Designing a minibinder against bacterial pyrrolidone-carboxylate peptidase

How can a small protein grip a surface that is both charged and oily? This site on bacterial pyrrolidone-carboxylate peptidase mixes lysines and arginines with hydrophobic side chains across helices and strands, and a partner must repay the cost of stripping water from whatever it covers. All structures and outcomes here are model predictions, not measurements.

Target sequence: MKRNIWLMPYSNFSGGNYNPSKGLAIQIREALRQKSSAEKQYICRIKRVGVNIYDADEAVDEVEFLDNSGQFQIDVVIAVGLEESLEALFKFEHTGSAARNDIGEQYDLYGRSVGEELKEYGKKIQGRVAGWYSNERVCNLVKACEKKAGQNSDSPGAGSYLCGYMTEKLAASQTLTNKGFFIHTKSYSPTEADPDRNKAGLLIADFIESFCDLN

Starting binder, 69 residues: MDYTLILESENEEYRLELRREYDGDGDKYYVVVVFNRADNSPVIPIDGSDELDEAIDLYNDIRKIFKGV

Here is the predicted structure of the unmutated complex.
């Protein structure tokens, strides 16, 4: 049995400033490889996403295309973004941003500015709640994972800017709303093994395994 | 951006490439790109993997989607 896992870390900000999202995605993949066997294989792919609305749209559209192709089923999608002030290892977001009218500065895959853009969607777009949030079993898995990560507060939403945008896109997707997650990560060391990043990777891989076992 | 062509294939309708690129951190990444053969326009730039074996597997899966290109 093959489980297809699609990770979508946001890339660097502001002139190539370090973004730990890619490093966490790699750590999750390594943890999933350790869980894989001849009978249950985790195929984990990392789709890098520039910090701009066009790359976010393209990433979701590509995942939807692949899942709908009949070639393979995508079992889990996880987008990852940095929250520099986060004290927990990470937290899950369940509600997109209703205030999508201020995207702010945008960046390509290389951390180069592509300018500011006020979104075209206006203030009338409501923040959507992800479909998985209505599933008690999934919510229990998320809460257990977050408790181990040190996240004990209710999050009102993914915040603003591109993290809220990606969360909204996943929640609004008929294909992905029940299996697409946005995770905010804390900052980790960019150049050395970081015990917190290693732990975060193991915890999220455990979540992925448990979620896939629910079908 | 500069890239290295690793694999290519084509049929009557499509051309498929597996490319190696480097990202803003200097890290290696493999990309699958599908083109319309008639005008060489891209169909979908499907991002692959930072690892060659996984990127080759994706390349072969995409070939099945696009009529065995």
């Amino acid at each position: 049995m093959k489980r297809n896992i699609w990770l979508m870390p946001y890339s660097n900000f502001s002139g190539g400033n370090y973004n730990p999202s890619k490093g966490l995605a790699i750590q999750i993949r390594e943890a999933l490889r350790q869980k894989s066997s001849a009978e249950k294989q985790y195929i984990c792919r990392i789709k890098r996403v520039g910090v701009n609305i066009y790359d976010a749209d393209e990433a979701v559209d590509e995942v939807e295309f692949l899942d709908n192709s009949g070639q393979f089923q995508i079992d889990v999608v996880i987008a990852v973004g940095l929250e520099e002030s986060l004290e927990a290892l990470f937290k899950f977001e369940h509600t997109g941003s209703a205030a999508r009218n201020d995207i702010g500065e945008q960046y390509d895959l290389y951390g180069r500015s592509v300018g500011e853009e006020l979104k075209e969607y206006g203030k009338k777009i409501q923040g959507r709640v992800a479909g998985w949030y209505s599933n008690e079993r999934v919510c229990n898995l998320v809460k257990a994972c977050e408790k181990k990560a040190g996240q004990n507060s209710d999050s009102p939403g993914a915040g603003s800017y591109l993290c809220g945008y990606m969360t909204e896109k996943l929640a609004a997707s008929q294909t992905l709303t029940n299996k697409g997650f946005f995770i905010h990560t804390k900052s980790y060391s960019p150049t050395e093994a970081d015990p917190d990043r290693n732990k975060a990777g193991l915890l999220i891989a455990d979540f992925i395994e448990s979620f896939c076992d629910l079908n | 951006m500069d890239y290295t062509l690793i694999l290519e294939s084509e049929n009557e309708e499509y051309r498929l490439e597996l490319r190696r690129e480097y990202d803003g951190d200097g890290d290696k990444y493999y990309v699958v790109v599908v083109f319309n053969r008639a005008d060489n326009s891209p169909v979908i730039p499907i991002d692959g993997s930072d690892e060659l074996d996984e990127a080759i597997d994706l390349y072969n899966d995409i070939r099945k989607i696009f009529k065995g290109v």

Every replacement is in the binder. Each variant is compared with the parent sequence, the best design up to that point.

1. Problem: Binder Y29, on strand 3, hydrogen-bonds to the backbone of target I46 and rests on target R48. On the binder's helix, D57 grazes target R45 and I62 grazes target L66. How does Y29F/D57E/I62Q fare? Solution: It scores below the parent sequence, which stays. No reliable binding pose emerges. Losing the tyrosine hydroxyl may contribute, as may placing polar glutamine beside a leucine.

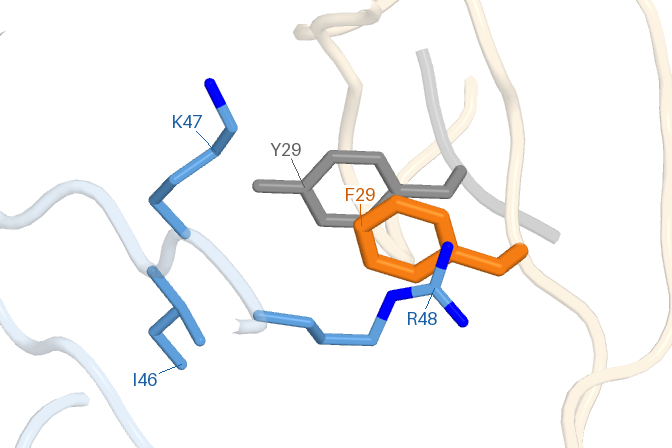
Y29F beside target I46, K47 and R48, with the old side chain gray, the new one orange and target residues blue. In every panel, a dashed line is a polar contact in that particular model; the discussion ignores those that don't recur across predictions.

2. Problem: On binder strand 4, I44 lies against target E62 and F65, and I46 against target L66. Binder loop residue D50 forms a salt bridge with target R29, and helix residue E54 with target R33. What follows from I44F/I46V/D50Y/E54D? Solution: The variant comes out ahead in the prediction and becomes the parent sequence. F44 keeps the same partners, V46 meets target W6, Y50 covers target K22, I26, I46 and R48, and D54 takes over R29. Binder G48 gains a backbone hydrogen bond to target I46. A better seated strand may outweigh the salt bridges lost by binder D23 and E51, but no single replacement can claim the credit.

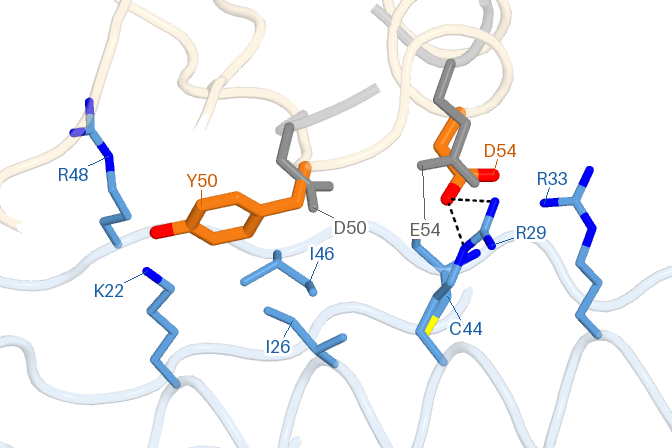
E54D and D50Y, with target K22, I26, R29, R33, I46 and R48.

3. Problem: Binder strand residues E21 and D27 pair with target R48 and K22, respectively. On the binder's helix, D53 bridges target R29 and R33, while D57 brushes target I43 and R45. What does E21V/D27G/D53L/D57N do? Solution: It scores far below the parent sequence and is dropped. The model cannot place it with confidence. Removing so much negative charge opposite basic residues is a likely cause, and glycine may also loosen the strand.

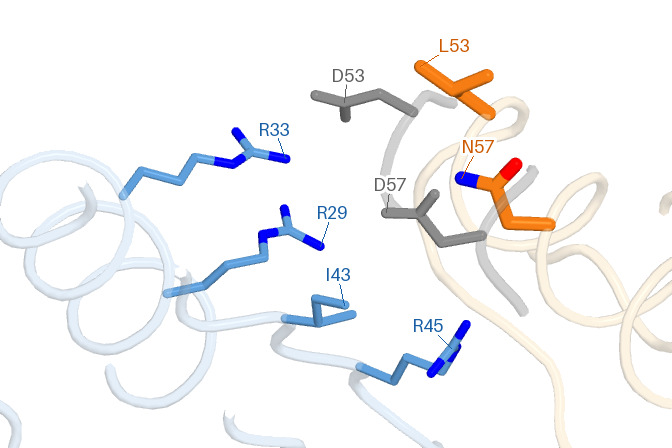
D57N and D53L near target R29, R33, I43 and R45.

4. Problem: On binder strand 4, D47 lies on target K47 and pairs with target R48, while S49 skims target C44 and I46. On the binder's helix, D61 bridges target K2 and R45 and touches target F72, and K64 meets target Q71. Where does D47Q/S49L/D61E/K64Y land? Solution: Far behind in the prediction, so the parent sequence stands. No dependable pose is found. Every new side chain is larger, which suggests crowding.

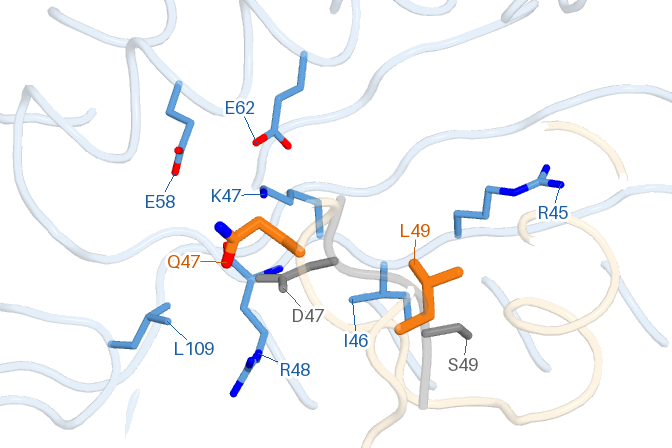
D47Q and S49L laid onto the parent's pose, near target R45, I46, K47 and R48.

5. Problem: Binder Y50 covers target K22, I26, I46 and R48. Binder D54 pairs with target R29, and helix residue L58 nestles against target W6 and R45. What is the effect of Y50R/D54N/L58I? Solution: It is expected to reduce affinity greatly and is not kept. Its docking is uncertain. Arginine plausibly repels the basic surface just as asparagine gives up an attraction to it, and isoleucine may fit the leucine's space poorly.

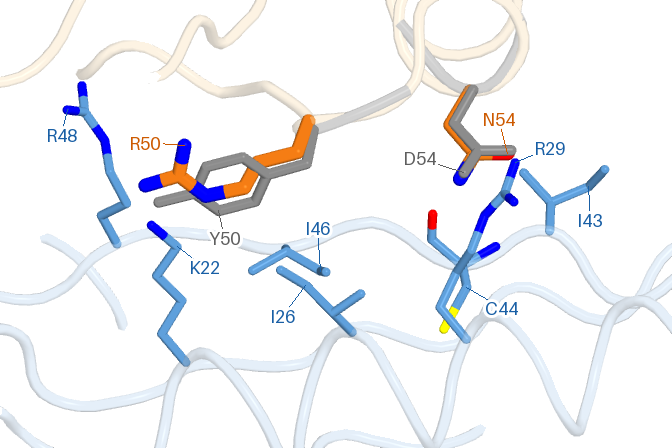
Y50R and D54N laid onto the parent's pose, near target K22, I26, R29, I46 and R48.

6. Problem: Binder V32, on strand 3, has no lasting target contact, and P45, on strand 4, grazes target K47, E58 and E62. Binder Y50 still covers target K22, I26, I46 and R48. How does V32T/P45A/Y50D compare? Solution: It scores above the parent sequence and replaces it. T32 stays clear of the target, A45 brushes target E62, and D50 regains target R29. Binder D23, E51 and D54 now pair with target R48, R33 and R45, respectively, while binder E21 and D25 lose salt bridges. Restored charge or a strand freed of proline may help. The earlier gain apparently did not need the tyrosine.

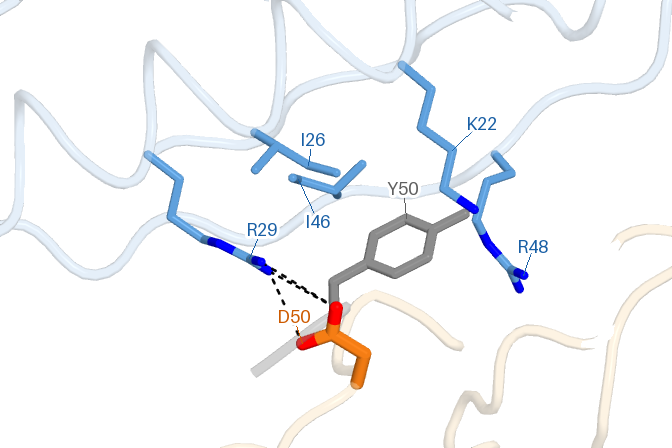
Y50D among target K22, I26, R29, I46 and R48.

7. Problem: Binder strand residues E21 and V34 make no steady contact, D54 pairs with target R45, and K64 just reaches target Q71. What happens with E21L/V34A/D54N/K64L? Solution: The variant comes out behind in the prediction and is set aside. L21 and A34 remain uninvolved, L64 leans on Q71, and N54 trades the salt bridge for a backbone hydrogen bond to R45. Binder G48 loses its bond to target I46. Weaker strand pairing and less negative charge may outweigh new contacts from binder E51 to target R29 and binder I62 to target L66.

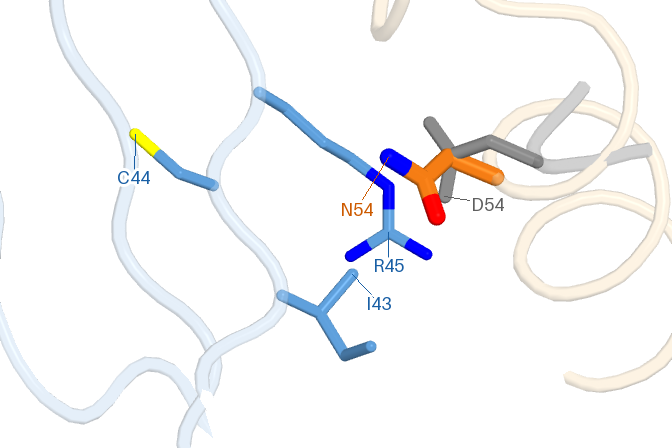
D54N beside target I43, C44 and R45.

8. Problem: Binder loop residue D25, Y29 and K64 only brush target K22, Y110 and Q71, respectively. What comes of D25A/Y29R/K64F? Solution: It scores far below the parent sequence, which is retained. A25 grazes target R48 and L109, R29 rests on L109, and F64 hardly meets Q71. Binder D54 loses target R45, while binder E51 gains target R29. These shifts hardly explain so large a drop, though added positive charge may be unwelcome.

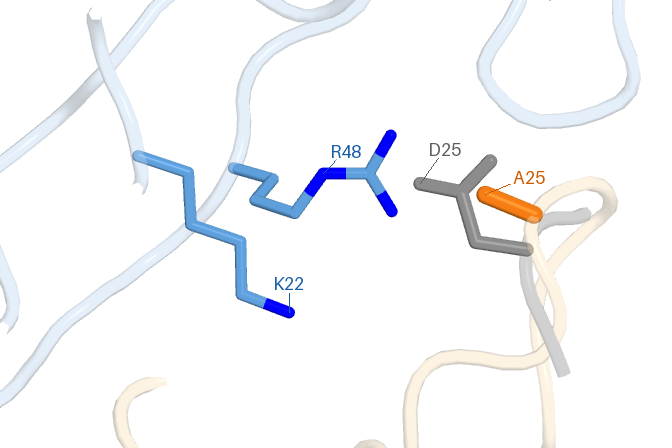
D25A near target K22 and R48.

9. Problem: Binder Y29 grazes target Y110. Along the binder's helix, L58 sits against target W6, R45 and F72, and I65 against target F65, S69 and Q71. How does Y29I/L58I/I65N do? Solution: It falls far behind in the prediction and is discarded. No convincing complex forms. Asparagine is probably a poor partner for the target's phenylalanine, and isoleucine at 58 may again be the wrong shape.

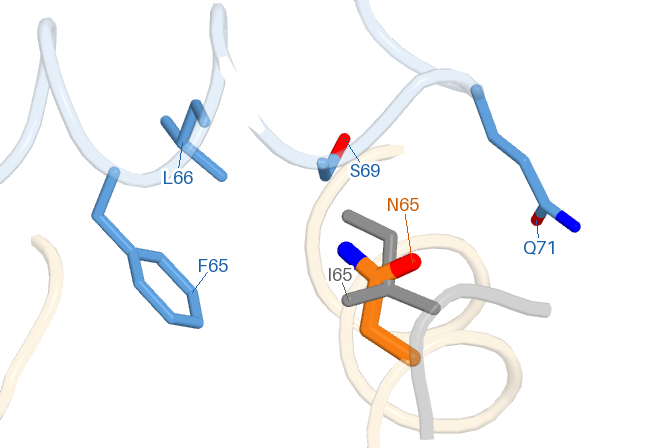
I65N with target F65, L66, S69 and Q71.

10. Problem: Binder V46 rests on target W6, S49 has no steady partner, and Y29 and I65 keep the contacts just described. What about Y29E/V46H/S49L/I65Y? Solution: A large reduction in affinity is expected, and the parent sequence stays. The pose is again unresolved. Bulkier, more polar rings at 46 and 65 may disrupt snug hydrophobic contacts.

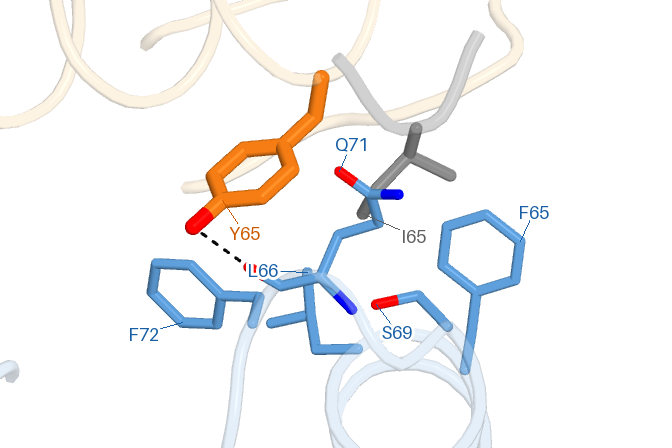
I65Y with target F65, L66, S69, Q71 and F72.

11. Problem: Binder D23, on strand 2, pairs with target R48, and D27 with target K22, while S49 remains unpartnered. What results from D23E/D27E/S49A? Solution: It scores far below the parent sequence and goes no further. Yet E23 bridges both K22 and R48, E27 keeps K22, and A49 brushes target I46. Binder D54 switches from target R45 to R33, and binder D61 picks up R45. The contacts do not explain the loss, so preserving charge is evidently no guarantee.

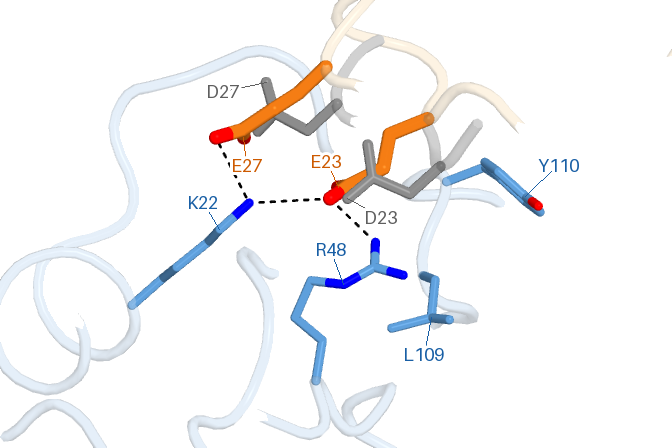
D23E and D27E with target K22, R48, L109 and Y110.

12. Problem: Binder loop residue P42 makes no steady contact. Binder D47 pairs with target K47 but lies close to the like charge of target E62, and binder D61 touches target F72. Where does P42V/D47S/D61S rank? Solution: It is expected to enhance affinity and becomes the parent sequence. V42 stays out of contact, S47 skims target W6 and K47, and S61 keeps F72 while hydrogen-bonding to the backbone of target Q71. Binder S49 now bonds to target R45 and binder D25 pairs with target K22, though binder D54 loses its salt bridge and L58 leaves W6. Small serines may ease repulsion and fit where glutamine at 47 and glutamate at 61 seemingly did not.

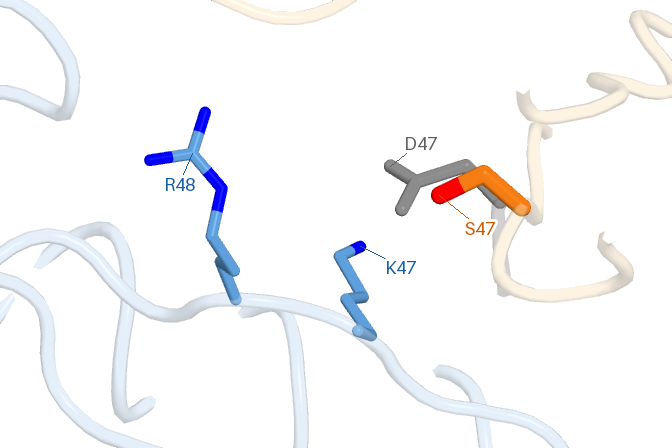
D47S beside target K47 and R48.

13. Problem: Binder D23 pairs with target K22, and loop residue E51 with target R33. Binder F44 spans target E62, F65 and L66, and S61 holds target Q71 and F72. How does D23N/F44I/E51D/S61E perform? Solution: It comes out far behind in the prediction and is rejected. N23 moves to target Y110, I44 keeps only F65, D51 loses its partner, and E61 keeps F72 without the hydrogen bond. Binder S49 and D50 also lose contacts, although S47 gains a bond to target K47. The cost is probably shared between polar pairing and hydrophobic coverage.

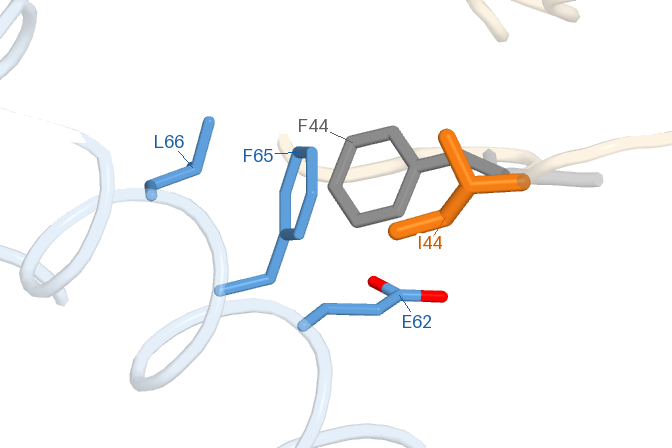
F44I opposite target E62, F65 and L66.

14. Problem: Binder D2, in a loop, and D53 currently have no steady partners, while K64 lies against target Q71. What does D2E/D53E/K64L bring? Solution: It scores about level with the parent sequence, which is kept. The glutamates stay free and L64 still meets Q71. Either nonpolar stem seems to serve there, hinting that the loss in variant 7 came from its other replacements.

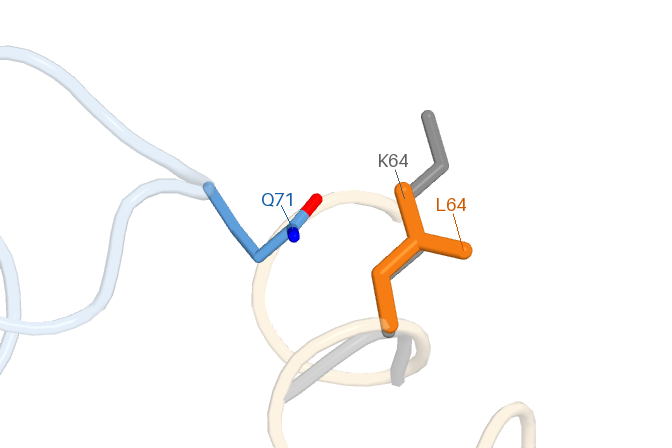
K64L next to target Q71.

15. Problem: Binder D23 pairs with target K22, and D50 with target R29 and R33. Binder L58 fits against target R45, L66 and F72, and loop residue F66 against target F65. What is the outcome of D23A/D50E/L58K/F66Y? Solution: It scores far below the parent sequence and is not adopted. No trustworthy pose remains. Lysine among hydrophobic residues and beside an arginine is a likely culprit, along with the lost acid at 23.

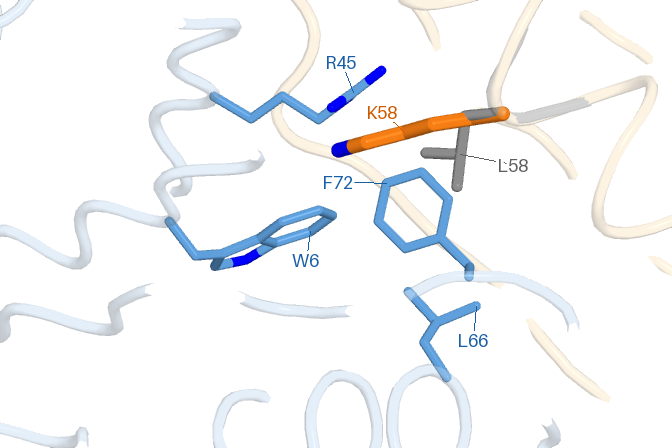
L58K laid onto the parent's pose, among target W6, R45, L66 and F72.

The best design is variant 12, which carries I44F/I46V/E54D, V32T/P45A and P42V/D47S/D61S, with D50 restored. It scores far above the starting binder, and its interface is predicted with confidence.

Final binder: MDYTLILESENEEYRLELRREYDGDGDKYYVTVVFNRADNSVVFAVSGSDELDDAIDLYNSIRKIFKGV

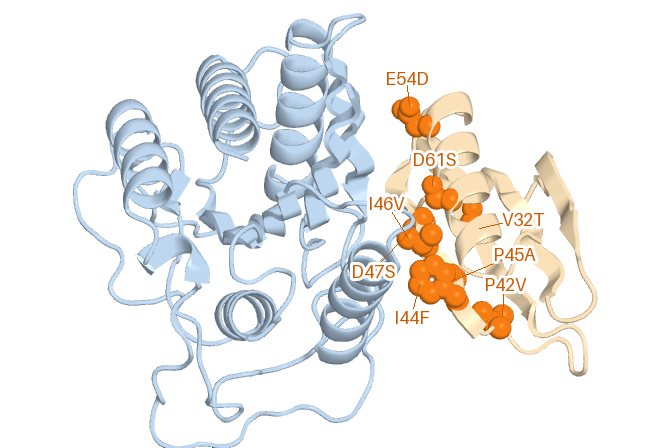
The final complex, with the target pale blue, the binder pale orange and side chains that differ from the start as orange spheres.

What does this target want? The predictions favor a hydrophobic center: binder F44, V46, L58, I65 and F66 against target W6, F65, L66 and F72. Alongside it, they favor binder G48 pairing with the backbone of target I46, and small serines at binder positions 47, 49 and 61, the last two bonding to target R45 and Q71. Around the edge they favor acids: binder D23, D25 and D27 for target K22, D50 and E51 for target R29 and R33, and D57 for target K2, with D54 lying beside target I43 and R45. Binder position 64 appears to accept lysine or leucine.

Because replacements came in groups, the warnings are inferences. The predictions disfavor added positive charge facing the basic patches, polar or reshaped side chains at binder positions 58 and 65, and larger ones at 47, 49 and 61. Every variant that replaces binder D23 or Y29 also scores lower, even though Y29 ends up with little target contact.